Mutating a minibinder against a PTS EIIB domain

The target is a PTS EIIB type-3 domain-containing protein from Thomasclavelia.

Target sequence: MVKYVCKFHIISRLKIEKGAYIVKKIVLLCDTYNDMAIANNYLVSKMKEASIKDSIECEIYACSIHDICEKAIDADVVLLTPLICFKQFLIEKIVDCPVEQIGIGAYANIDGQYILDKAFSKISENYVS

Starting binder: GREMTKREELELLRLLVRVVKRASSPEEALEDALEVIRRIKRKYGVKLDEDTIRRIAIILVDGIIKQAEEEGSIDLLAEERDRAYDRQ

Predicted structure:
């Protein structure tokens, strides 16, 4: 009884949140002149760990500003690393999705859960309008 | 503590760029960056522990120096390319 009821609630939750199975694409946009490729990959890894913990299926990539048209144009949200944020107005003219600056503290601490939550918060704001 | 606002983070980033570009050495850039971050923390009552401050300083100082070297090195790389090109 209890296990069957728990399984039923999991299935019902998945049915109710059918939109959660639409794969959202999150792109971390960074400066190509910065030797932060390891840190950005580690942040992406931490965000992926958080998405698995939360049972959220999504695509998370890091790319340089030079690849924005090839890799970020179809993103559901673009996240800006600290130094690229000075170009936010330009980036917003290129992509149609929300563009959100990553907080400097969260970036420095590689807080993947916090950054993932902010990303989905921005995606949700876009859907409400 | 509280998080920095977007405006406060932009102020911090502008100050960091300034002090790093004026520094005579990477060691001076790091020392000045730490002071700037601690000053911003005090000014706005931001919750940042010392480990986070060090991480911010290291990551952003390194990033700013590399970005400035790329911008400044365009002329130097052109001179080196000219020398290499002449040797072909």

Every structure here, and every gain, loss or lack of change in binding, is a computational estimate rather than a measurement.

1. The binder's Glu3 hydrogen-bonds to target Tyr114, Lys6 to target Gln88, and Arg55 to target Asn109 while lying against Ala108. What do E3Y, K6M and R55S do to binding? They are predicted to impair it severely. The mutant cannot be placed reliably on the target, perhaps because several polar links are disturbed at once.

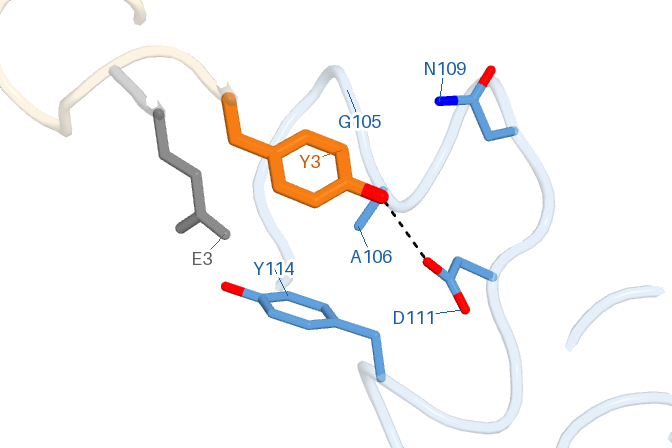
E3Y near target Asn109, Asp111 and Tyr114, with the old side chain gray, the new one orange and target residues blue. Here and below, any dashes link polar atoms that lie close in one sampled model; the text counts only contacts that most of the models share.

2. Leu13, in the binder's first helix, rests on target Pro82, Phe86 and Ile104, while Asp62, in its third, grazes target Asp35. Would you expect L13A and D62Y to loosen the hold? Yes, the predicted hold is far looser, and no dependable pose emerges. Alanine may leave a hydrophobic gap, or tyrosine may be too bulky.

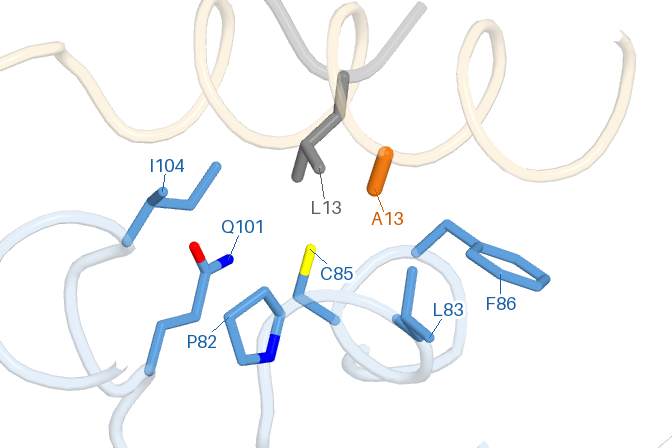
L13A beside target Pro82, Phe86 and Ile104.

3. The binder's Glu3 and Arg55 still reach target Tyr114 and Asn109, respectively. With E3T and R55T, would the complex be more or less stable? Much less stable, as modelled, with no clear docking position. Lys6 is untouched this time, which suggests that at least one of these long, charged side chains matters.

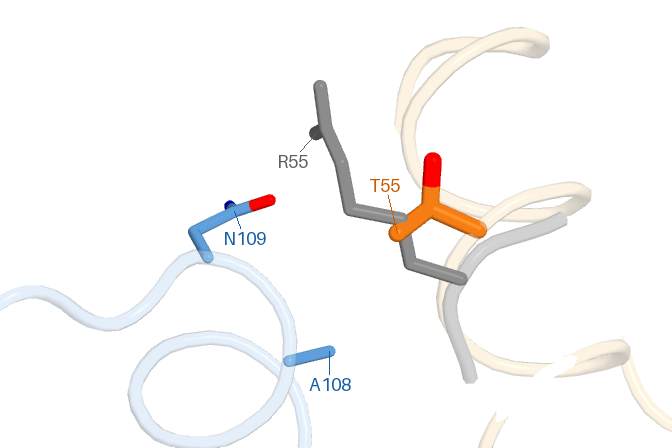
R55T near target Ala108 and Asn109, with the mutant laid onto the parent's pose.

4. In the binder's third helix, Lys66 forms a salt bridge with target Asp35, and Glu70 leans on target Tyr33. Which binds more strongly, the mutant with K66A and E70S or the parent sequence? Neither: their predictions look equivalent, so the parent stays. Ala66 has no lasting contact and Ser70 only brushes target Thr32, suggesting that the old contacts add little.

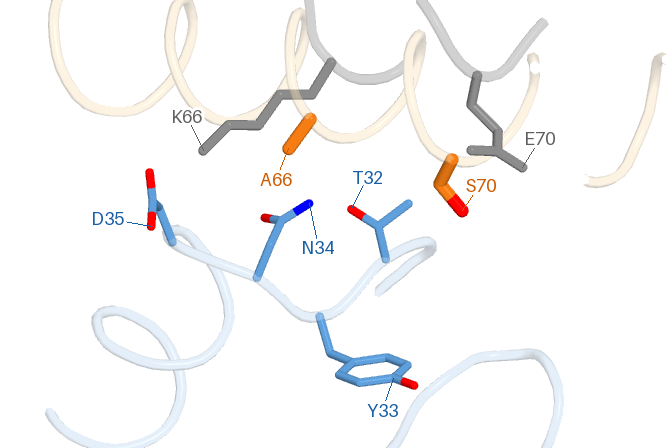
K66A and E70S beside target Thr32, Tyr33, Asn34 and Asp35.

5. The binder's Leu10, in the first helix, sits against target Phe86, and Glu70 against target Tyr33. How do L10T and E70G affect binding? Predicted binding is about unchanged, and neither is kept. Thr10 still meets Phe86, so a smaller side chain with a methyl group seems sufficient. Gly70 loses its contact at no apparent cost.

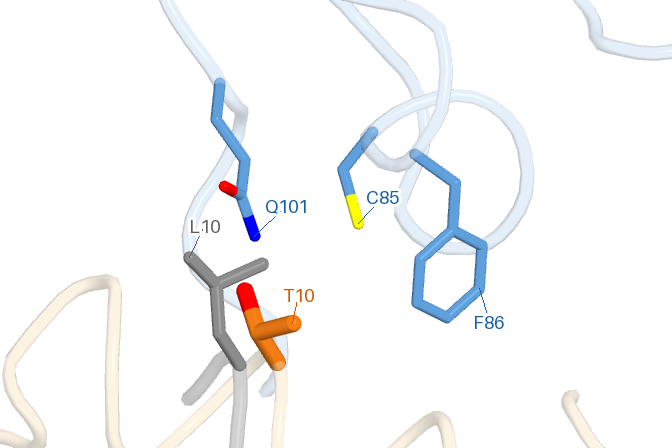
L10T near target Cys85, Phe86 and Gln101.

6. The binder's Leu12 only skims target Ile104, as Asp62 does target Asp35. Should L12T and D62N weaken the grip? Yes, greatly, in the prediction, and the mutant finds no reliable pose. Such faint contacts do not explain this. Threonine, which suits helices less well than leucine, might unsettle the first helix, but Asp62 also changed in mutant 2 and remains a suspect.

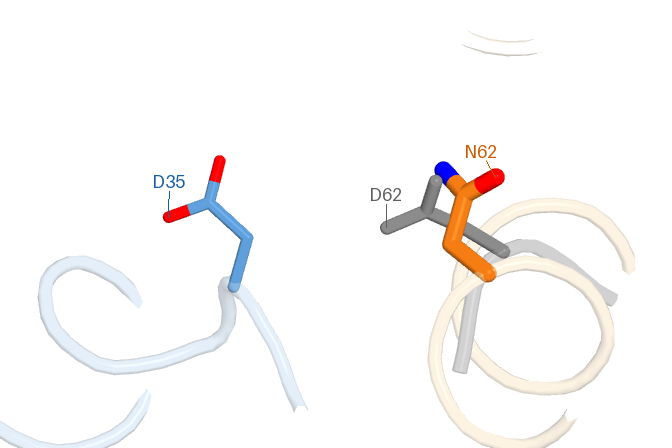
D62N near target Asp35, with the mutant laid onto the parent's pose.

7. Glu9, in the binder's first helix, hydrogen-bonds to target Gln101 and the Ile104 backbone, and lies against Gly103 and Ile104. Binder Lys66 pairs with target Asp35, while Arg81, in the fourth helix, has no lasting contact. Would E9D, K66A and R81V make the complex more or less stable? Far more stable, by prediction, and this mutant becomes the parent sequence.

Asp9 keeps the backbone bond and packing at Ile104, and Ala66 meets target Asn34. Val81 and binder Gln67 now lie on target Phe86, although binder Leu13 loses its packing. Covering the aromatic ring with valine plausibly helps, as may a shorter acid at position 9, but their shares cannot be separated.

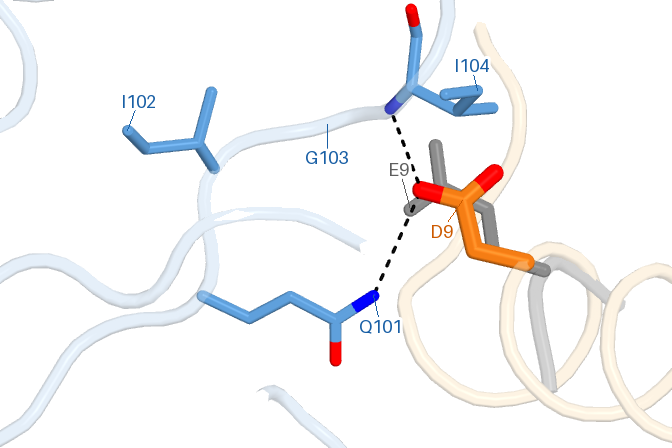
E9D beside target Gln101, Ile102, Gly103 and Ile104.

8. Along the binder's third helix, Thr52 hydrogen-bonds to target Asn109, Ile64 grazes target Leu83, and Glu70 rests on target Tyr33. Does the mutant with T52V, I64M and E70I rank above or below the parent sequence? Well below it in predicted binding. All three new side chains pack against the same partners, but valine has no hydroxyl to bond with Asn109, and binder Arg55 leaves target Ala108. The extra hydrophobic surface may not repay those losses.

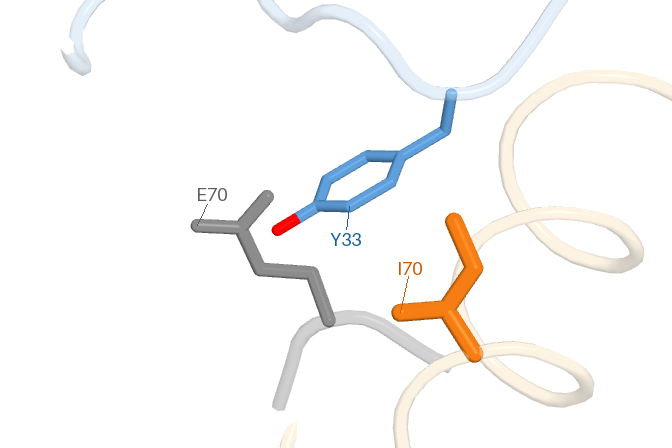
E70I beside target Tyr33, with the old binder laid onto the new pose.

9. The binder's Thr52 and Arg55 both hydrogen-bond to target Asn109, and neighboring Ile56 touches target Ile104. What happens to binding with T52Q, R55N and I56M? It is predicted to fall sharply. Gln52 preserves the Asn109 bond and Met56 reaches both Ile104 and Ala108, but Asn55 makes no stable contact. Losing arginine's reach is a plausible cause, consistent with mutants 1 and 3.

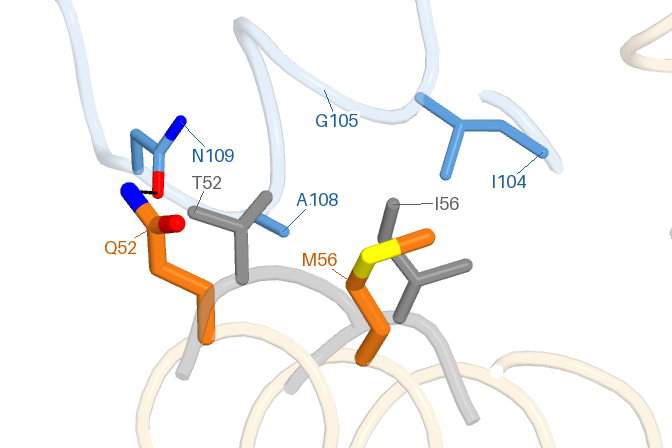
I56M and T52Q near target Ile104, Gly105, Ala108 and Asn109.

10. In the binder's opening loop, Glu3 bonds to and lies against target Tyr114, and Met4 brushes target Ile104. Binder Arg55 holds target Ala108 and Asn109. Would you expect E3D, M4R and R55W to loosen the hold? Yes, the modelled hold is much looser, and the binder shifts position. Asp3 and Arg4 lack lasting contacts, while Trp55 spreads over target Ala39, Ala108 and Ile110 without bonding to Asn109. Bulk seems a poor substitute for well-placed polar groups.

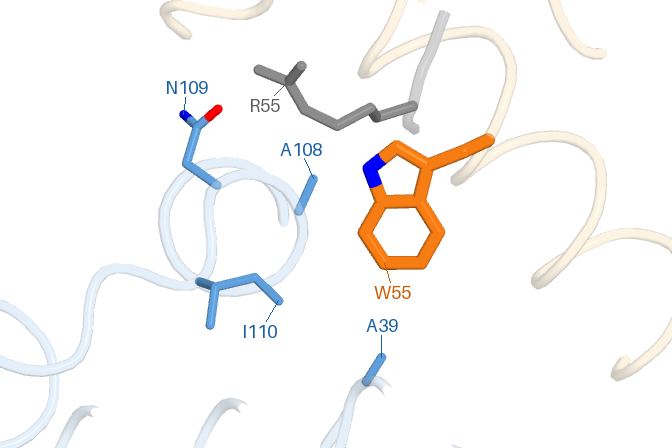
R55W among target Ala39, Ala108, Asn109 and Ile110.

11. The binder's Glu3 engages target Tyr114, Asp9 bonds to the target's Ile104 backbone, and Ala66 meets target Asn34. If E3V, D9K and A66R went in, would the complex gain or lose stability? It is computed to lose a great deal. Val3 falls out of contact, and Arg66 only skims target Thr32 and Ala37. Lys9 still touches Ile104 but cannot accept a hydrogen bond as aspartate does, which probably contributes.

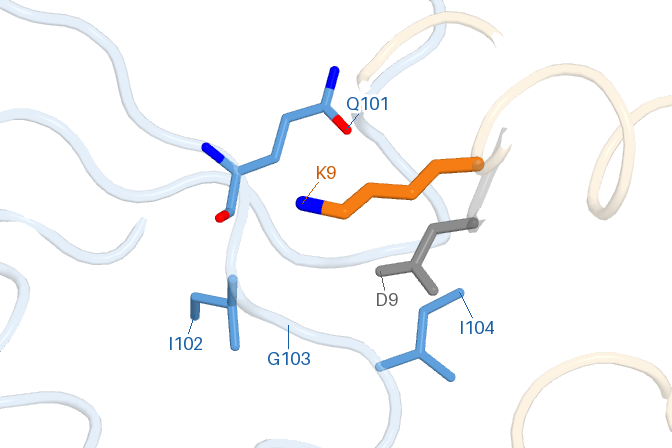
D9K beside target Gln101, Ile102, Gly103 and Ile104.

12. In the binder's third helix, Gly63 lies just within reach of target Leu83, Ala66 touches target Asn34, and Glu71 forms a salt bridge with target Lys87. Which binds better, the parent sequence or the mutant with G63N, A66V and E71P? The parent, by a wide predicted margin. Asn63 gains packing with target Met36 and Leu83, but Val66 and Pro71 lose their partners, and binder Gln67 leaves target Phe86. Proline removes the salt bridge and may also distort the helix.

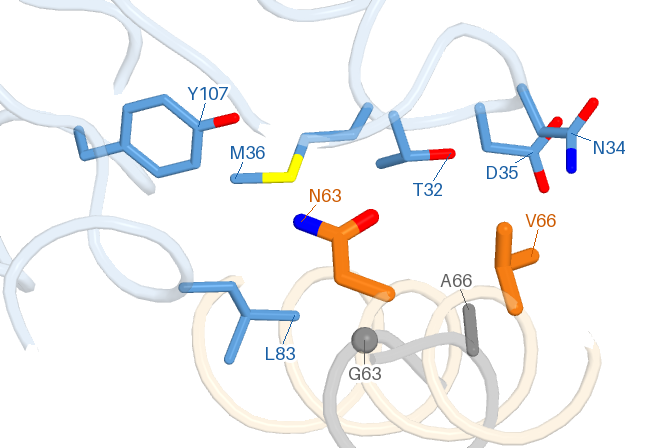
G63N and A66V near target Asn34, Asp35, Met36 and Leu83.

13. The binder's Glu3 bonds to target Tyr114, while Asp9 and Ile56 both contact target Ile104. What do E3K, D9L and I56E do to binding? They are predicted to impair it. Lys3 still touches Tyr114, Glu56 touches Ile104, and Leu9 nestles against target Pro82, Cys85 and Ile104. However, the hydrogen bonds from positions 3 and 9 are gone, and a charge now sits on a hydrophobic patch, either of which could be costly.

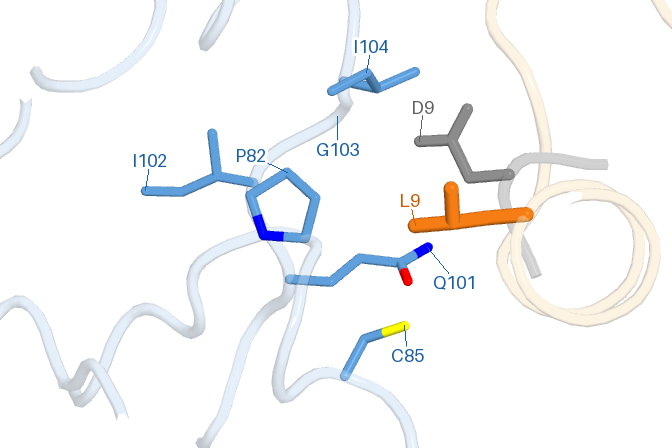
D9L among target Pro82, Cys85, Gln101 and Ile104.

14. Lys6, early in the binder's first helix, now forms a salt bridge with target Glu100, lies against Gln101 and sits near the like-charged Lys122. Val46, in a binder loop, has no lasting target contact. Would you expect K6P and V46A to weaken the grip? No, the predicted grip tightens, and this mutant becomes the parent sequence.

Pro6 merely brushes Gln101, and Ala46 stays out of contact. Binder Glu70 trades target Tyr33 for a hydrogen bond to His66, and binder Glu71 gains target Phe86. Proline often suits a helix's first turn and may steady it here. Relief from Lys122 is unlikely to be the whole explanation, since poorer mutants also lost that repulsion.

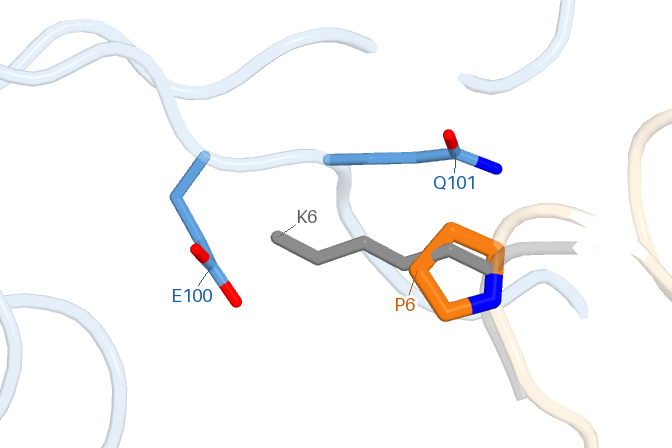
K6P near target Glu100 and Gln101.

15. The binder's Leu10 and fourth-helix Glu80 both rest on target Phe86, and Thr52 bonds to target Asn109. Would L10N, T52H and E80W leave the complex more or less stable? Far less stable, in the model. His52 keeps the bond and Trp80 covers target Phe86, Phe89 and Leu90, but Asn10 leaves Phe86. Binder Glu3 and Arg55 also lose their hydrogen bonds, suggesting that the larger rings disturb the fit, or that asparagine is too polar for position 10.

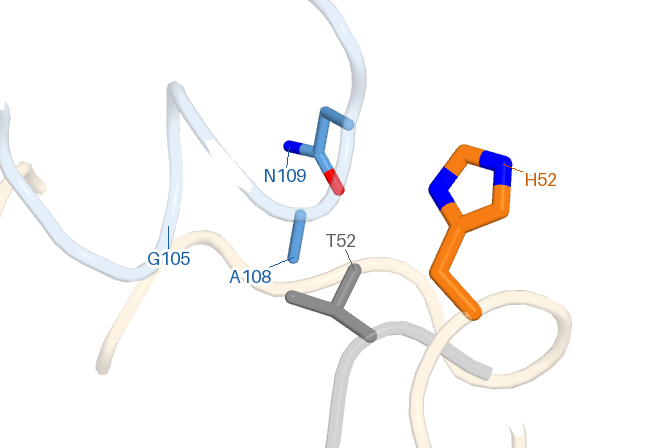
T52H beside target Gly105, Ala108 and Asn109.

16. Ile59, in the binder's third helix, lies on target Tyr107 and Ala108, and Glu80 on target Phe86. How does the mutant with I59V and E80D rank against the parent sequence? Their predicted binding is about equal, so the parent stays. Val59 retains Tyr107 and Asp80 retains Phe86. Binder Ile56 picks up target Gly105 and Ala108, perhaps compensating for the smaller valine.

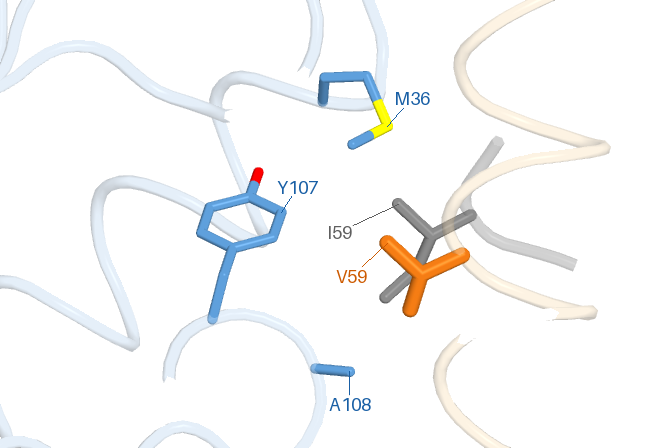
I59V near target Met36, Tyr107 and Ala108.

17. The binder's Asp9 bonds to the backbone of target Ile104, and Gln67 leans on target Phe86. What effect do D9S and Q67L have? Predicted binding weakens. Leu67 keeps the Phe86 contact, though binder Glu71 loses its own, and Ser9 only grazes target Gln101 and Ile104. The missing backbone bond is a likely cause, echoing the lysine and leucine tried at position 9.

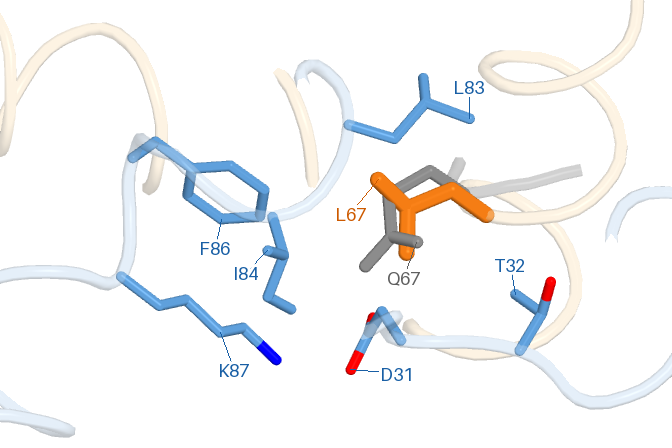
Q67L near target Asp31, Leu83, Phe86 and Lys87.

18. The binder's Ile59 touches target Tyr107 and Ala108, while Glu70 touches target Thr32 and bonds to His66. Should I59Y and E70Q loosen the hold? No, the predicted hold is about the same, and neither is kept. Tyr59 reaches target Met36, Pro82, Leu83, Ile104 and Tyr107 and bonds to the Leu83 backbone, while Gln70 moves to target Tyr33. Position 59 evidently has room for a ring, though losses elsewhere may offset its added contacts.

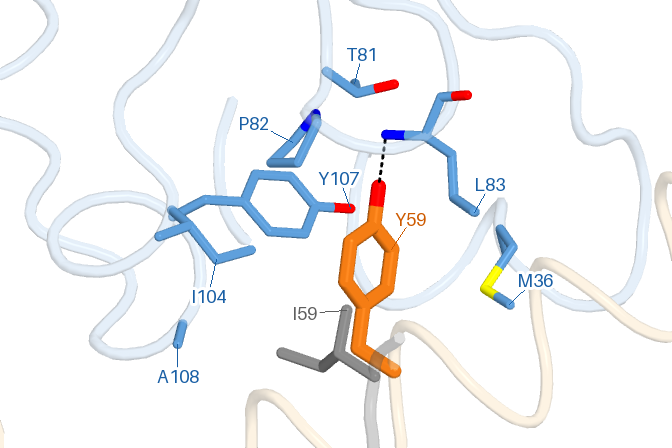
I59Y among target Met36, Pro82, Leu83, Ile104 and Tyr107.

The best design is mutant 14, which carries K6P, E9D, V46A, K66A and R81V. It is predicted to bind far better than the start, with a confidently modelled interface.

Final binder: GREMTPREDLELLRLLVRVVKRASSPEEALEDALEVIRRIKRKYGAKLDEDTIRRIAIILVDGIIAQAEEEGSIDLLAEEVDRAYDRQ

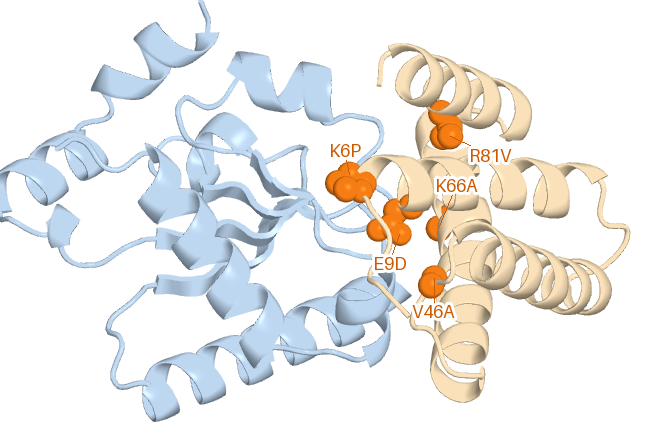
The final complex, with the target pale blue, the binder pale orange and side chains that differ from the start as orange spheres.

The predictions favor a binder that surrounds target Phe86 with nonpolar surface, here from Leu10, Leu13, Leu77, Val81 and Ala84, helped by Gln67, Glu71 and Glu80. They also favor hydrophobic side chains at binder positions 56, 59 and 60, over target Ile104, Tyr107 and Ala108.

Around that packing, they favor precise polar partners: binder Asp9 for the target's Ile104 backbone, Glu3 for target Tyr114, and Thr52 and Arg55 for target Asn109. Every mutant that replaced one of these four fared worse, although each carried other mutations too. Position 59 accepts valine or tyrosine, position 70 accepts serine, glycine or glutamine, and the salt bridges to target Asp35 and Glu100 appear dispensable. The predictions argue against trading the key hydrogen bonds for bulk, and more tentatively against a charge at position 56, proline at 71, or changes to Asp62.